# Shaping a minibinder against NrdR

The binder covers a largely helical surface near the C-terminus of the bacterial transcriptional repressor NrdR, where hydrophobic side chains lie among charged ones beside a basic loop. It is an 81-residue minibinder that meets this surface with two helices and the loop between them.

Target sequence: MNCPFCNNSETKVVDSRDTNDGKTTRRRRECLKCAARFSTYEEVELLRVTVVKKNGEKVEYDKTKIEIGVRKALEKRPVSTEKIAKLLGDIEYSLHSLEKSEITTREIGKIVLKKLRELDEVAYVRFASVYKSFSSIESFKRELDTFDK

Starting binder: GEMERLKAKERRMERLLARIQERLAFFQEYMAILERYKDDPEDKEIVAELMVDARRRMKMLRELIAEIKGKLARTRARMAQ

This is the structural model for those sequences.
Amino acid sequence: MNCPFCNNSETKVVDSRDTNDGKTTRRRRECLKCAARFSTYEEVELLRVTVVKKNGEKVEYDKTKIEIGVRKALEKRPVSTEKIAKLLGDIEYSLHSLEKSEITTREIGKIVLKKLRELDEVAYVRFASVYKSFSSIESFKRELDTFDK
Amino acid sequence: GEMERLKAKERRMERLLARIQERLAFFQEYMAILERYKDDPEDKEIVAELMVDARRRMKMLRELIAEIKGKLARTRARMAQ
Repeated sequence: MNCPFCNNSETKVVDSRDTNDGKTTRRRRECLKCAARFSTYEEVELLRVTVVKKNGEKVEYDKTKIEIGVRKALEKRPVSTEKIAKLLGDIEYSLHSLEKSEITTREIGKIVLKKLRELDEVAYVRFASVYKSFSSIESFKRELDTFDK
Repeated sequence: GEMERLKAKERRMERLLARIQERLAFFQEYMAILERYKDDPEDKEIVAELMVDARRRMKMLRELIAEIKGKLARTRARMAQ
């Protein structure tokens, strides 16, 4: 790690602490040339995968979209912040365990629903109701009407 | 001929009926879940909202099931002639 002040390549770690529920390691570093001290942050990079949408469009995996949806389903539910963080980690671990460079939104949704059901059944129903959207009922009606003429 | 067309129509109707019945079963399961939490003080408001929505969707699906069963009966009656 190069010193940000003198660009010397020899720096040493003088302290390390885990933060953010063990997901981030903060390291205090010292430059061996200019004695400057600075901090670095280290995280595990679990997922660099492509998400394939229903329309075939490919986008980079964005964990914040999953987090927003899960937190919305758990809004006003009696579930601790610690349990929500664990759920989100378990979802990412399950996605990693697929060992695929491309995953579909359908595969992601199935994993989220499974994990959410294990944590809070009401949140599961809330998430599943949106996921299995009202528009499919209207599709049934349109198909049924084709049998008349 | 006509018998072949009626048989094909019957099969398509049966497939649609099965899909609608499967969707109704999902909402029946969701309602059963919600019933377990309906009297919980922390859950009361959100569970009530979800139950109203689920009942509405189940009603719509039951109406579609009744309608397609009627169409099936008429198609099957024509095939028996």

Every structure here is modelled, and every binding outcome is a prediction rather than a measurement. Mutations are always in the binder, and each variant is compared with its parent, the best design so far.

## 1. R57I and L64K

Is this binder improved by R57I with L64K?

It appears not; predicted binding worsens. On the second helix, Ile57 keeps the target's Phe134 but loses Ile137, while Lys64 puts a positive charge against the target's Lys141 and Leu144. Either mutation could be responsible.

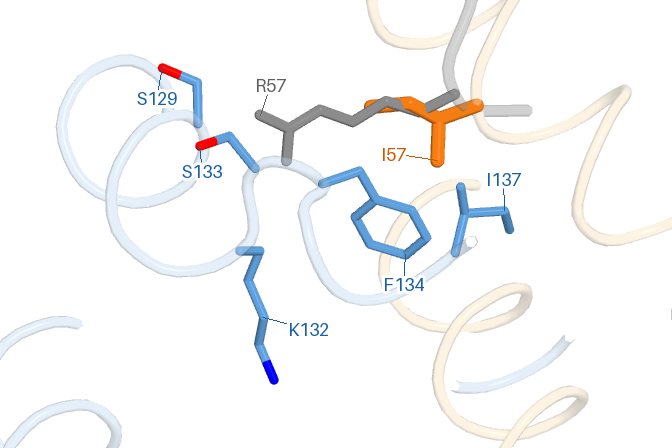
R57I near Phe134 and Ile137, with the old side chain gray, the new one orange and target residues blue. Only one of the repeated predictions is pictured each time, with dashes for its possible hydrogen bonds; some don't hold up in repeat predictions, and the text doesn't count them.

## 2. R23Q, L61K and E67Y

What do R23Q, L61K and E67Y do to binding?

They weaken it in the model. Gln23 loses a hydrogen bond to the target's Ser136, and Lys61 only grazes the target's Ile137 and Phe140, where leucine fits closely. These losses may outweigh Tyr67 removing a negative charge near the target's Asp145.

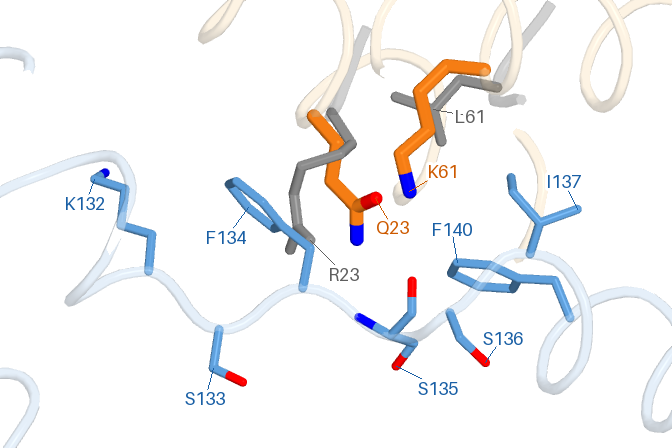
R23Q and L61K near the target's Phe134, Ser136, Ile137 and Phe140.

## 3. R23F and V47Y

Give me a call on R23F with V47Y: keep, cut, or indifferent?

Indifferent; predicted binding is flat. Phe23 trades its hydrogen bond for broader packing around the target's Phe140, and Tyr47 meets the target's Val122 as valine does. The parent stays.

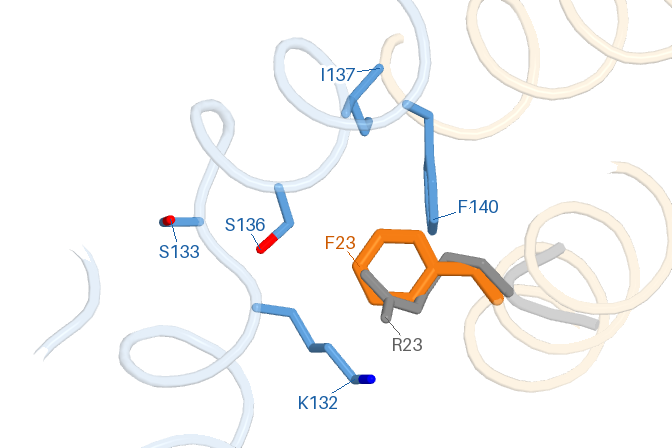
R23F near the target's Lys132, Ser136, Ile137 and Phe140.

## 4. R57M

What is the expected affinity change for the R57M variant?

None to speak of. Methionine lies against the target's Phe134 and Ile137 just as arginine does, suggesting that the charge is dispensable here.

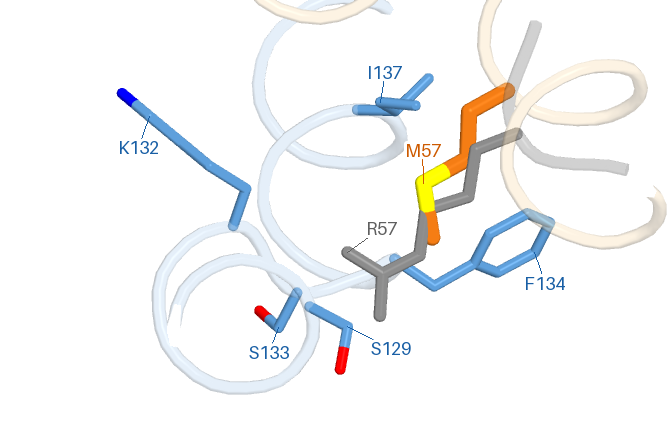
R57M beside the target's Phe134 and Ile137.

## 5. M13Y, R19N and L61M

Is this binder improved by M13Y, R19N and L61M?

Apparently not; predicted binding worsens. In the parent, Met13 touches the target's Phe147, Arg19 pairs with its Glu143, and Leu61 covers its Ile137 and Phe140. The variant cannot be placed reliably, so its contacts offer no explanation.

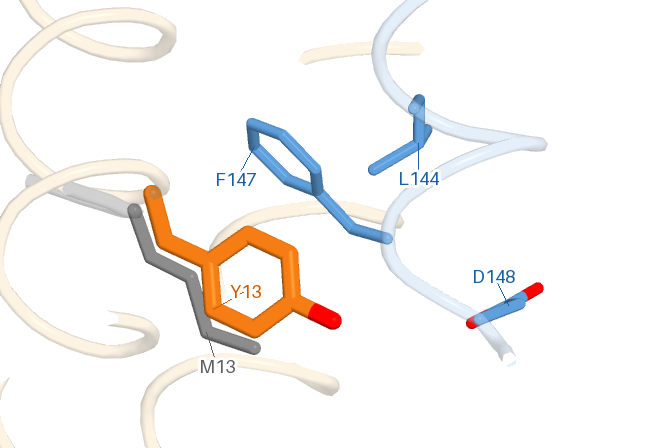
M13Y with the target's Leu144, Phe147 and Asp148.

## 6. I68L

What does I68L do to binding?

Nothing notable; computed binding holds steady. Late in the second helix, isoleucine only brushes the target's Leu144, whereas leucine rests on both Leu144 and Phe147. The extra contact brings no clear benefit and is not carried forward.

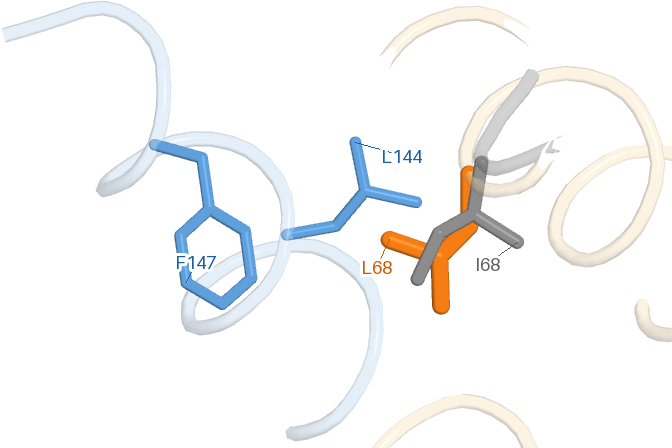
I68L beside the target's Leu144 and Phe147.

## 7. L16P

What is the call on L16P: keep, cut, or indifferent?

Cut; predicted binding worsens. Leu16 sits on the target's Phe140, Glu143 and Leu144, while proline reaches Glu143 and Phe147. Proline also lacks a backbone amide hydrogen, so it may unsettle the first helix.

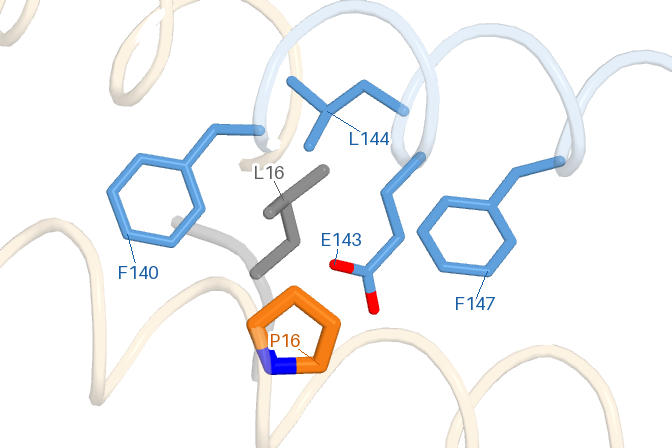
L16P near the target's Phe140, Glu143, Leu144 and Phe147.

## 8. E29A and L34K

What affinity change is expected from E29A with L34K?

A large decrease. In the parent's first helix, Glu29 forms a salt bridge with the target's Arg117, and Leu34 covers its Val125. Removing the bridge or charging a hydrophobic contact could each be costly, but the variant's placement is too uncertain to tell.

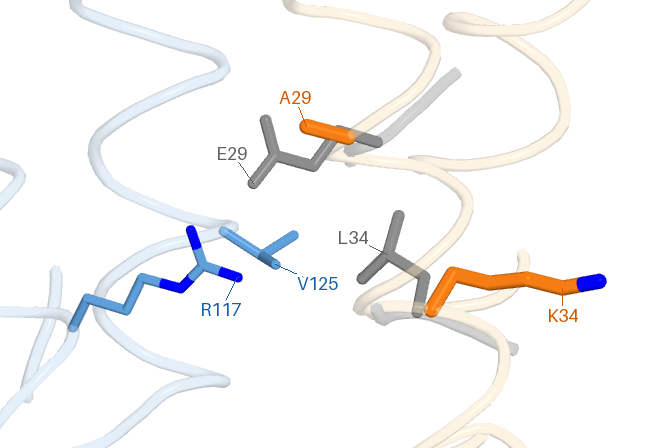
E29A and L34K with the target's Arg117 and Val125.

## 9. I33N and R57W

Do I33N and R57W improve this binder?

It seems not; modelled binding weakens. Ile33 nestles against the target's Glu121, Tyr124 and Val125, whereas polar asparagine hardly reaches the surface. Trp57 exchanges the target's Phe134 for Ser129, so lost hydrophobic contact at either position is a plausible cause.

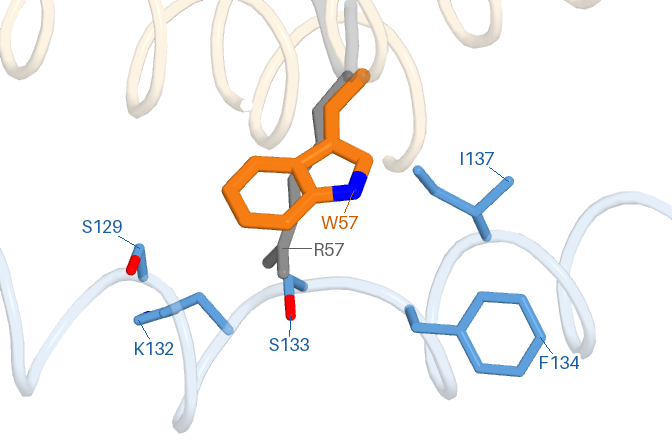
R57W near the target's Ser129, Phe134 and Ile137.

## 10. I20F and Y30H

What do I20F and Y30H do to binding?

They are predicted to strengthen it, and this variant becomes the parent. On the first helix, Phe20 meets the target's Phe140 as isoleucine does. His30 keeps the target's Val125 but gives up Tyr124 and Ala128. These contacts do not explain the gain.

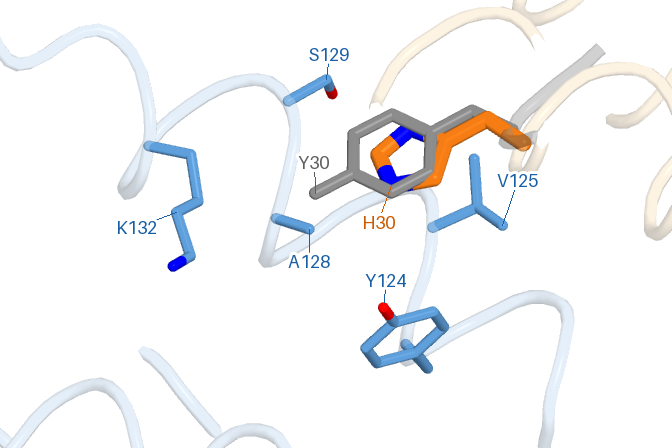
Y30H near the target's Tyr124, Val125 and Ala128.

## 11. D43S

Give me a call on D43S: keep, cut, or indifferent?

Keep; predicted binding improves, and Ser43 joins the parent. In the binder's loop, a salt bridge to the target's Arg77 becomes a hydrogen bond. A small neutral side chain may fit more easily and cost less to strip of water. The binder's Arg23 and Phe26 also gain contact with the target's Phe134.

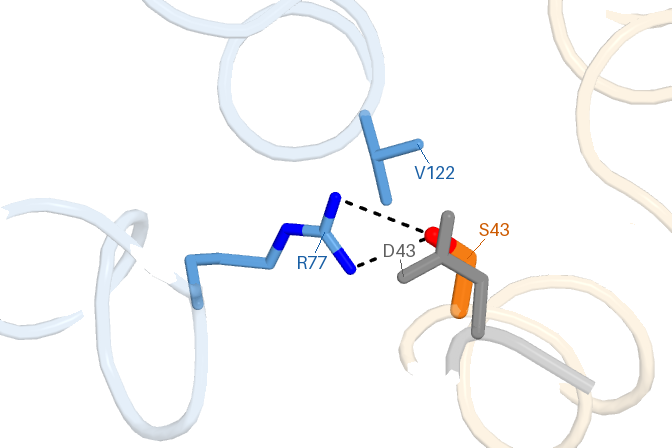
D43S beside the target's Arg77 and Val122.

## 12. F20I, F26E and I46T

What is the expected affinity change for F20I, F26E and I46T?

An increase, and all three carry forward. Position 20 returns to isoleucine, still on the target's Phe140. Glu26 replaces packing on the target's Phe134 with a salt bridge to Lys132, and Thr46 hydrogen-bonds to the target's Arg126, where isoleucine merely leans. Polar partners plausibly suit these basic residues, though no mutation can be credited alone.

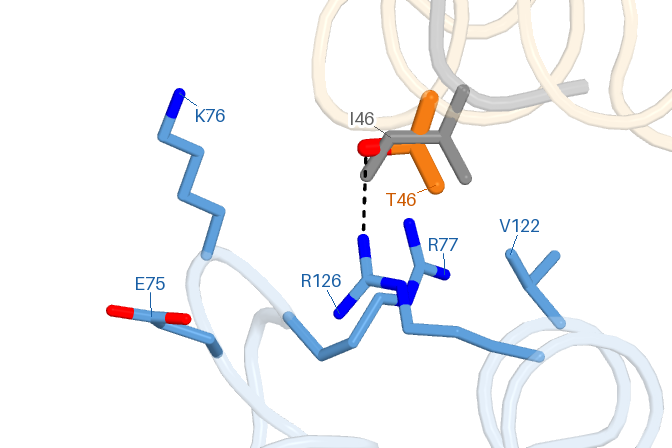
I46T near the target's Arg77, Val122 and Arg126.

## 13. R23N, Y37K and L64D

Is this binder improved by R23N, Y37K and L64D?

It appears not; computed binding worsens. Asn23 stays on the target's Phe140, and Lys37 swaps tyrosine's hydrogen bond and packing with the target's Glu121 for a salt bridge. Asp64 loses the target's Lys141 and sets a charge against its Leu144, which may be unfavorable.

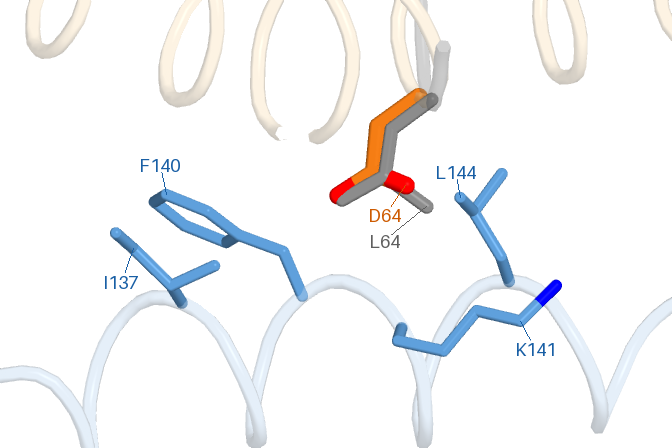
L64D near the target's Phe140, Lys141 and Leu144.

## 14. R12I and I20E

What do R12I and I20E do to binding?

They are predicted to weaken it. Ile12 still touches the target's Phe147, but Glu20 brings a carboxylate against its Phe140, probably a poor match for the ring. The binder's Leu16 also loses the target's Glu143 and Leu144.

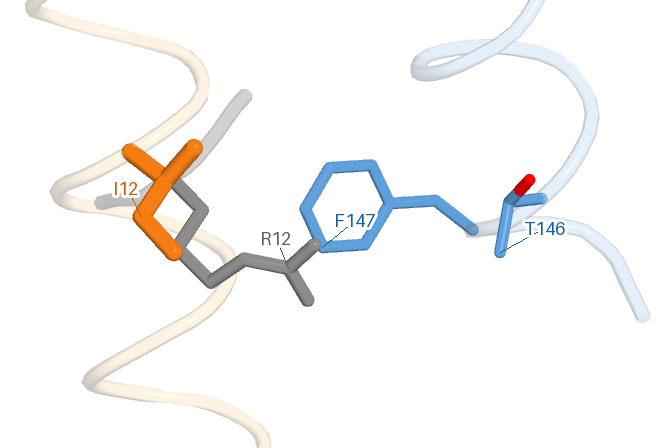
R12I beside the target's Thr146 and Phe147.

## 15. L50S, R57W and L64E

Keep, cut, or indifferent on L50S, R57W and L64E?

Cut; modelled binding worsens. Ser50 gives up most of leucine's contact with the target's Val125 and Arg126, Glu64 loses the target's Lys141, and the binder's Thr46 loses its hydrogen bond. Trp57 adds contact with the target's Phe134, apparently too little to compensate.

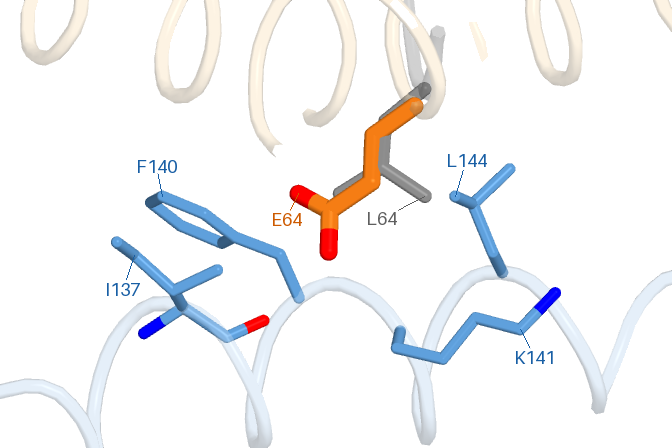
L64E near the target's Phe140, Lys141 and Leu144.

## 16. K71L

What affinity change is expected for the K71L variant?

Hardly any, so the parent stays. Leucine keeps the target's Leu144 and reaches Lys149, but loses the salt bridge to Asp148. A new bridge from the binder's Glu67 to the target's Lys149 may offset that.

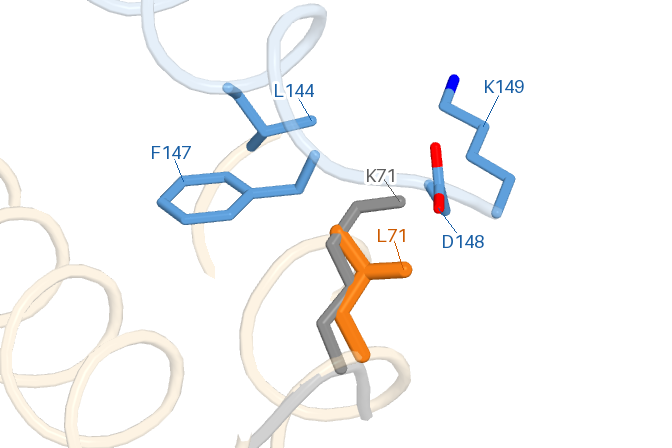
K71L near the target's Leu144, Asp148 and Lys149.

## 17. K9V, L34M and S43W

Do K9V, L34M and S43W improve this binder?

It appears not; predicted binding falls sharply. Met34 stays on the target's Val125, but Val9 loses a hydrogen bond to the backbone of its Phe147. Trp43 lies against the target's Arg77 and Pro78 without serine's hydrogen bond, and the binder's Thr46 loses its bond too. These polar losses may add up.

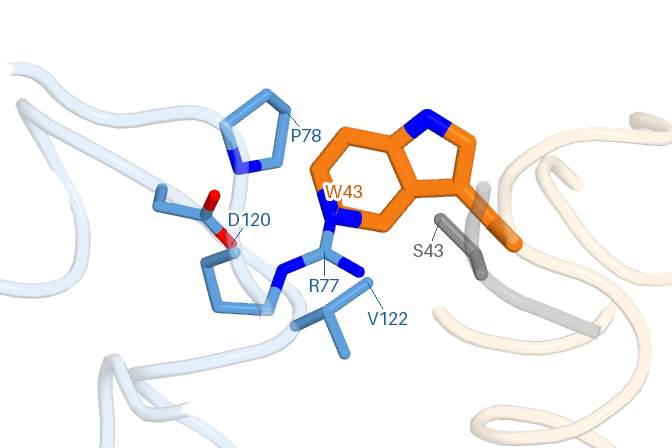
S43W near the target's Arg77, Pro78 and Val122.

## 18. S43H

What does S43H do to binding?

It weakens predicted binding. Histidine keeps the hydrogen bond to the target's Arg77 and presses against Arg77 and Pro78. However, the binder's Glu42 leaves Pro78, and Thr46 loses its bond to the target's Arg126, suggesting that extra bulk disturbs the loop's fit.

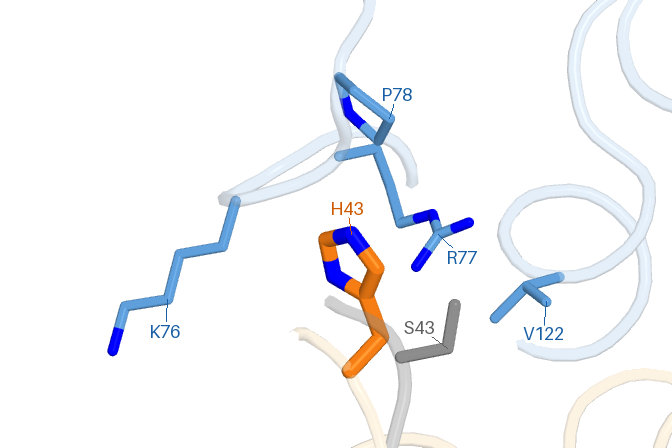
S43H near the target's Lys76, Arg77 and Pro78.

## What does this target want from a binder?

The best design is variant 12, which differs from the start by F26E, Y30H, D43S and I46T. It is predicted to bind far better, with a confidently modelled interface.

Final binder: GEMERLKAKERRMERLLARIQERLAEFQEHMAILERYKDDPESKETVAELMVDARRRMKMLRELIAEIKGKLARTRARMAQ

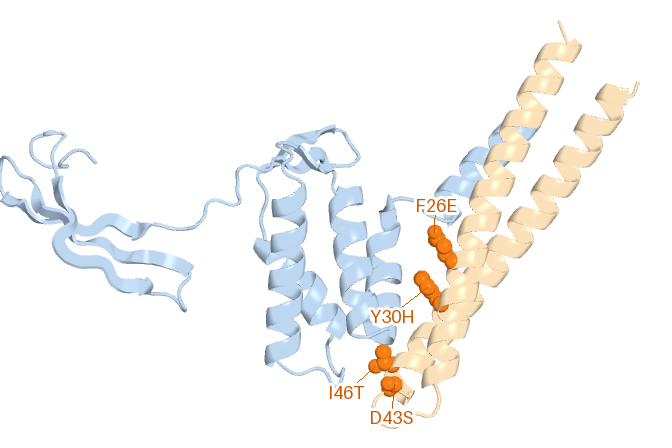
The final complex, with the target pale blue, the binder pale orange and side chains that differ from the start as orange spheres.

The predictions favor hydrophobic cover for two patches. The binder's Leu16, Ile20, Leu61 and Leu64 lie over the target's Ile137, Phe140 and Leu144, while the binder's Ile33, Leu34 and Leu50 surround the target's Val125.

Around these patches, they favor polar partners for charged residues. The binder's Ser43 and Thr46 offer small hydroxyl side chains to the target's Arg77 and Arg126. The binder's Glu26, Glu29 and Arg19 pair with the target's Lys132, Arg117 and Glu143, respectively, and the binder's Arg36 and Tyr37 hold the target's Glu121. Binder positions 57, 68 and 71 tolerate the hydrophobic swaps tried there singly.

The predictions disfavor proline at binder position 16, bulky rings at 43, and charged or polar replacements on the hydrophobic patches, although that last lesson rests on variants with several mutations at once.